# Reshaping a nanobody against an AhpC/TSA family protein

The target, an AhpC/TSA family protein from Actinomycetes: MTALTTRAALAATAVLLAATACSSGTDLADVDYYLDLSDDPMPASEMELSTLDGDPWHFTDVADDRLTLLFFGYTSCPDVCPMTMAEIALALENAEADAEDFDVVMVTSDPARDTGEQLRSWLDRFDPDFQGVRGDIDVTVEAAMDYGVPIEAPQETDGEYLVSHGGRIIVLTPDGEAAGLFEEGVEADEIAELLPVLSGELL

The starting nanobody: QVQLQESGGGLVQPGGSLRLSCAASGSLSIYLAVGWYRQPPGKQREWVATIVLDFITNYADSVKGRFAISRDNAKNTVYLQMNDLKPEDTAVYYCNAFRGLERSWGQGTQVTVSS

In the starting model, binder CDR1 and CDR2 covered the target's helical residues P82, M83, E87, L90, R125 and F126. CDR2 also reached the target loop from T75 to D79, while CDR3 met target D79, M83, E184 and G185. Numbering is sequential along each chain, with no antibody scheme.

All structures and binding effects here were predicted by computation, not measured in a laboratory. Each step made replacements in the parent, the best design so far, and was ranked against it.

## Step 1: Position 100

The first replacement was G to N at position 100, in CDR3, where glycine grazed target M83, G185 and E187. The ranking was unchanged, so the parent stayed. N100 only brushed G185 and E187, apparently too little to matter.

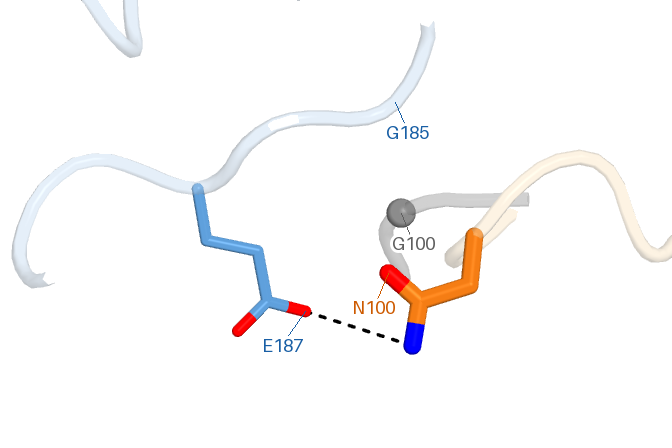
G to N at position 100 beside target G185 and E187, with the old side chain gray, the new one orange and target residues blue. Here and below, any dashes link polar atoms that lie close in one sampled model; some don't hold up in repeat predictions, and the text doesn't count them.

## Step 2: Position 100

The same lightly engaged glycine was replaced again, G to R at position 100. This design ranked higher and became the parent. R100 packed against target E187 and formed salt bridges with E187 and E190. A long, positive side chain probably suited this acidic patch.

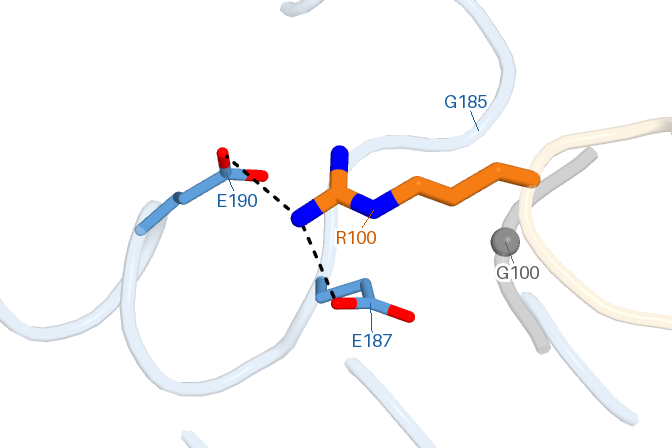
G to R at position 100, with target G185, E187 and E190.

## Step 3: Position 58

In CDR2, N to D at position 58 replaced an amide that hydrogen-bonded to the backbone of target T75 and C77. The variant ranked level with the parent and was set aside. D58 merely skimmed target T75 and S76, suggesting that those bonds contributed little overall.

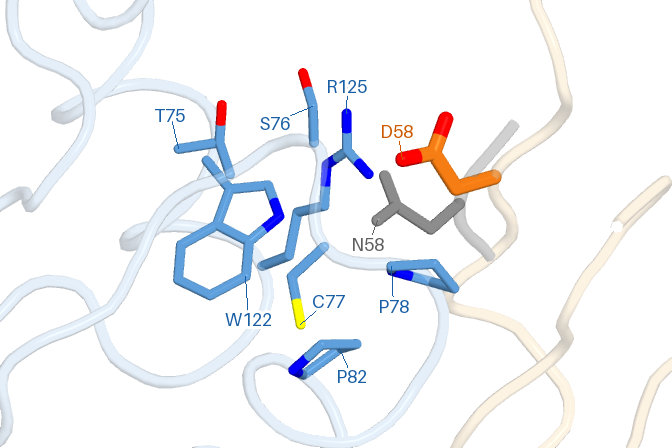
N to D at position 58, with target T75 to P78, P82, W122 and R125.

## Step 4: Position 52

V to E at position 52 changed a CDR2 valine resting on target P82 and M83. The design ranked far lower and was dropped. No reliable binding arrangement emerged, plausibly because a charged group is costly to bury against nonpolar side chains.

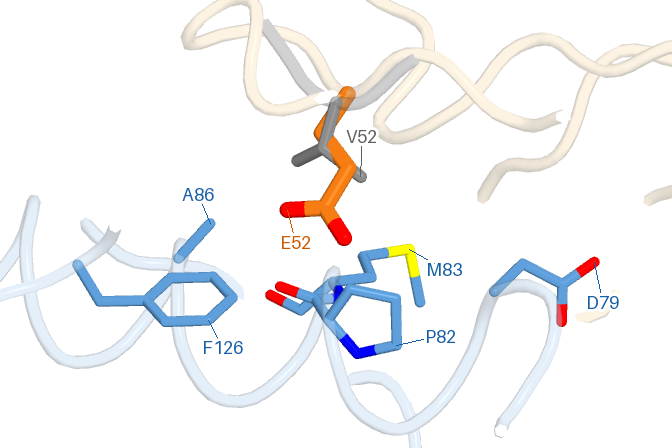
V to E at position 52, laid onto the parent's pose, with target D79, P82, M83, A86 and F126.

## Step 5: Position 100

R to S at position 100 exchanged the arginine paired with target E187 and E190. The result ranked far lower, and arginine stayed. S100 hydrogen-bonded to E187, but a short, neutral side chain apparently could not substitute for the salt bridges.

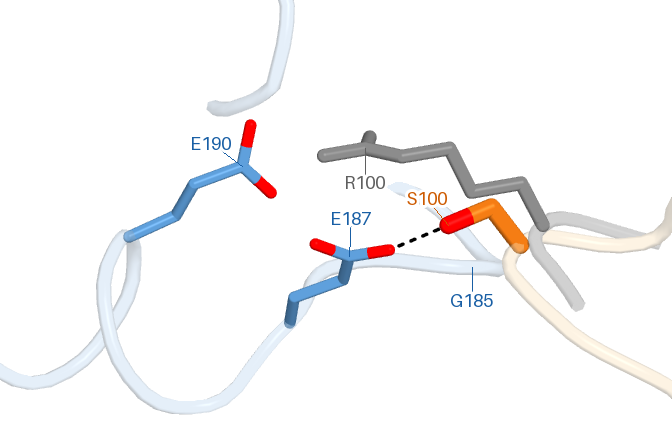
R to S at position 100, with target G185, E187 and E190.

## Step 6: Position 56

The CDR2 isoleucine lying against target F126 was enlarged, I to W at position 56. This variant ranked lower and was discarded. W56 touched more of the target, spanning P82, W122, R125 and F126, while binder N58 lost its bond to target C77. The bulky ring may have disturbed the neighboring fit.

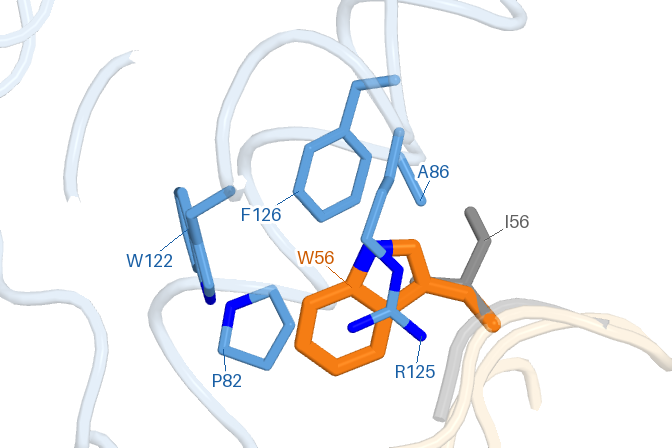
I to W at position 56, with target P82, A86, W122, R125 and F126.

## Step 7: Position 98

F to M at position 98 replaced a CDR3 ring that contacted target D79, V80 and M83. It ranked higher, giving a new parent. M98 kept D79 and M83 but left V80, and binder R100 now packed against target G185. Flexible methionine may have let the loop settle more comfortably.

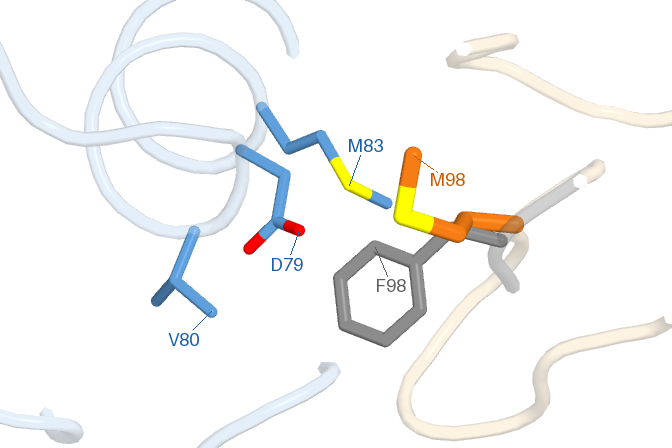
F to M at position 98, with target D79, V80 and M83.

## Step 8: Position 32

In CDR1, L to I at position 32 reshaped a side chain resting on target M83 and E87. The design ranked higher and was carried forward. I32 added target A86, and binder R103 gained packing against M83. Some contacts disappeared, including the salt bridge from binder D61 to target R113, but isoleucine's branching probably fitted the helix better.

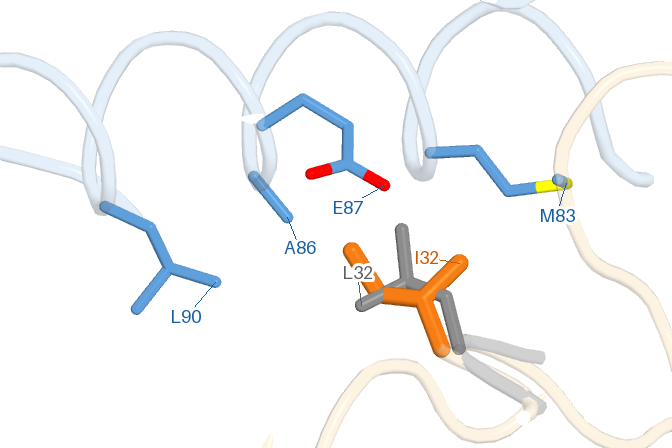
L to I at position 32, with target M83, A86, E87 and L90.

## Step 9: Position 100

R to E at position 100 reversed the charge of a residue touching target G185 and paired with E187 and E190. The variant ranked lower and was not kept. E100 still lay against E187, now bringing like charges together. Repulsion and lost salt bridges probably mattered, although the contacts did not clearly explain why serine had cost more.

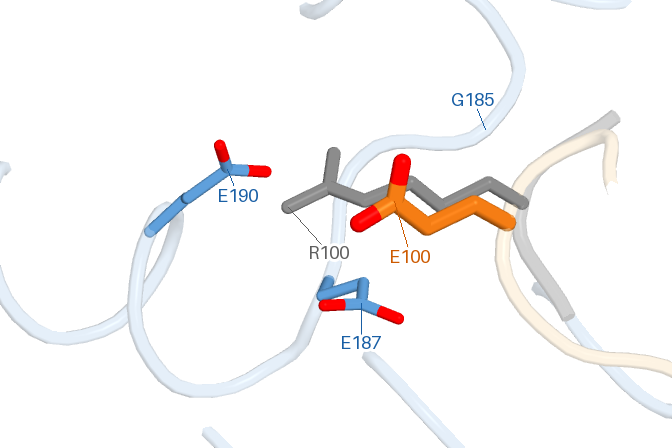
R to E at position 100, with target G185, E187 and E190.

## Step 10: Position 58

N to M at position 58 replaced the asparagine then hydrogen-bonded to target W122 and the backbone of T75 and C77. The ranking held steady, and the parent remained. M58 packed against target P82 instead, apparently an even trade of polar for nonpolar contact.

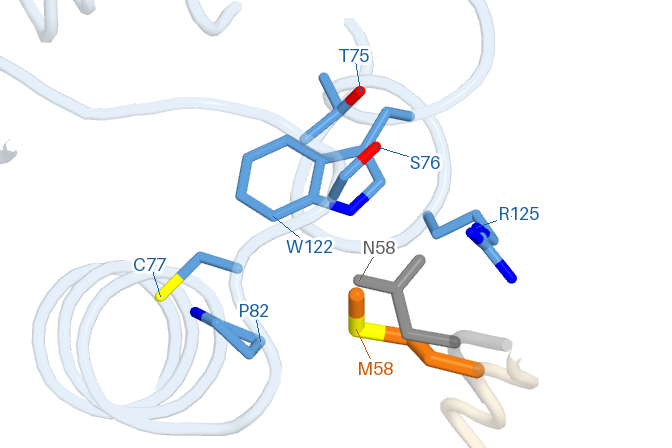
N to M at position 58, with target T75 to C77, P82, W122 and R125.

## Step 11: Position 34

V to A at position 34 shortened a CDR1 residue with no lasting target contact. The design ranked alongside the parent and was not adopted. A34 also stayed clear of the target, though binder V52 regained contact with target M83.

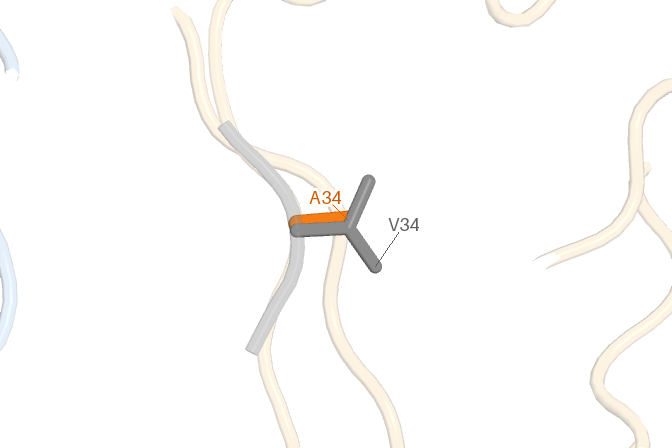
V to A at position 34, with no target residue close enough to draw.

## Step 12: Positions 100 and 101

R to Q at position 100 came with L to F at position 101. The arginine had paired with target E187 and E190, and the leucine had touched target E184. Together the replacements ranked far lower, and both were dropped. Q100 touched E187 without salt bridges, while F101 spread across target V80, M83, E184 and G185. The lost charge was a likely contributor, but this step could not separate the two effects.

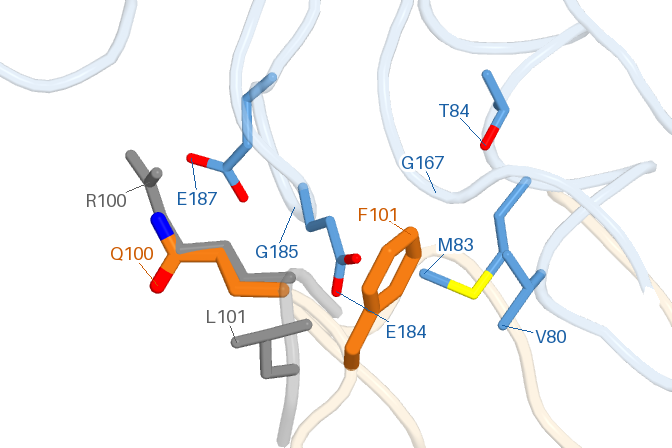
R to Q at position 100 and L to F at position 101, with target residues including M83, E184 and E187.

## Step 13: Position 32

I to T at position 32 put a polar side chain where isoleucine met target M83, A86 and E87. It ranked lower, so isoleucine remained. T32 kept M83 and hydrogen-bonded to E87 but lost A86. The new bond probably did not repay the reduced nonpolar packing.

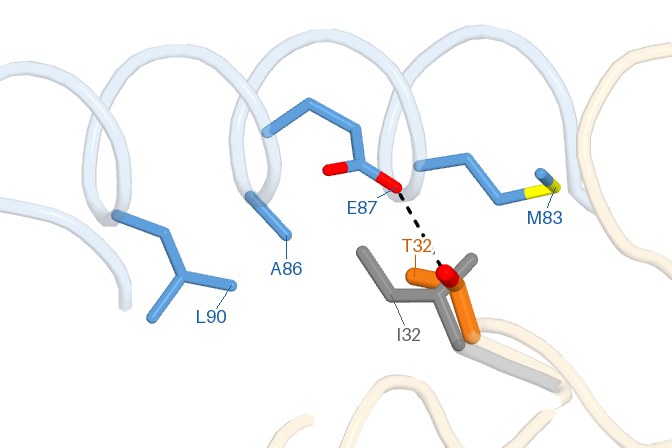
I to T at position 32, with target M83, A86, E87 and L90.

## Step 14: Positions 34 and 58

V to A at position 34 was combined with N to M at position 58. The valine had no stable target contact, and the asparagine bonded to target T75, C77 and W122. The pair ranked higher and became the parent, although neither replacement had helped alone. A34 remained off the interface and M58 again met target P82, so the contacts left the joint gain unexplained.

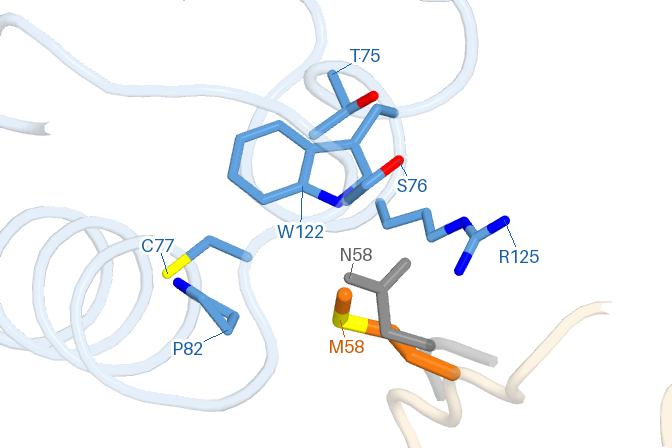
N to M at position 58, with target T75 to C77, P82, W122 and R125.

## Step 15: Positions 32 and 100

I to Y at position 32 accompanied R to N at position 100. The isoleucine had packed against target M83, A86 and E87, while the arginine engaged target E187, E190 and the G185 backbone. This design ranked far lower and was abandoned. The model gave no dependable placement on the target. Crowding by tyrosine, loss of charge or both could have been responsible.

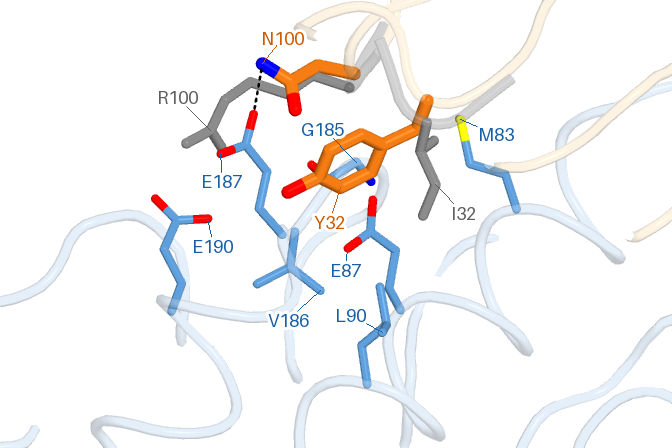
I to Y at position 32 and R to N at position 100, with target residues including M83, E87, E187 and E190.

## Step 16: Position 101

L to F at position 101, now made alone, replaced the leucine touching target E184. The variant ranked lower, leaving the parent in place. F101 again reached target V80, M83, E184 and G185. As in step 12, binder R103 lost its packing against M83, suggesting that the ring displaced a useful neighbor.

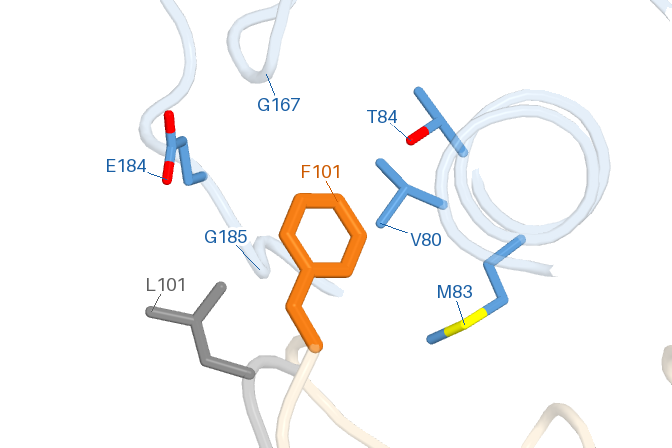
L to F at position 101, with target V80, M83, T84, G167, E184 and G185.

## The resulting design

The best design, from step 14, carried I32, A34, M58, M98 and R100. It ranked far higher than the starting nanobody, with a confidently predicted interface.

Its sequence: QVQLQESGGGLVQPGGSLRLSCAASGSLSIYIAAGWYRQPPGKQREWVATIVLDFITMYADSVKGRFAISRDNAKNTVYLQMNDLKPEDTAVYYCNAMRRLERSWGQGTQVTVSS

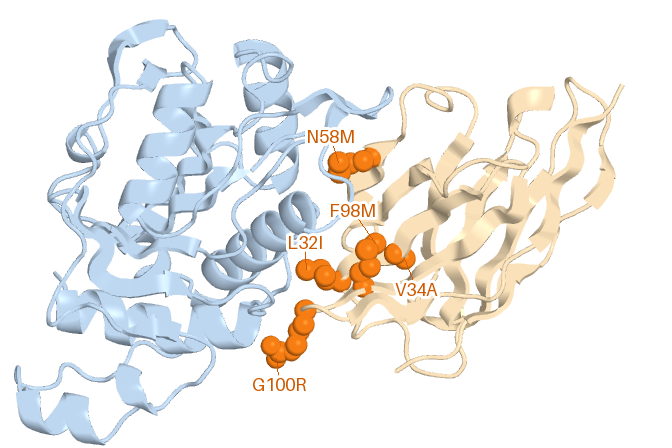
The final complex, with the target pale blue, the binder pale orange and side chains that differ from the start as orange spheres.

## What this target wants from a binder

The predictions favored positive charge facing the target's acidic residues, above all binder R100 reaching E187 and E190. Binder R99 and R103 also formed salt bridges, with target E187 and D79 respectively, but were never varied.

Across the target's helical surface, they favored moderately sized nonpolar side chains: binder I32 against M83 and A86, V52 against P82, I56 against R125 and F126, and M98 against M83. Beside these, binder L101 met target E184. Position 58 tolerated polar or nonpolar residues, with methionine helping only alongside A34.

The predictions argued against removing or reversing the charge at binder position 100, placing glutamate at 52 or threonine at 32, and adding aromatic bulk at 56 or 101, where touching more of the target still ranked lower.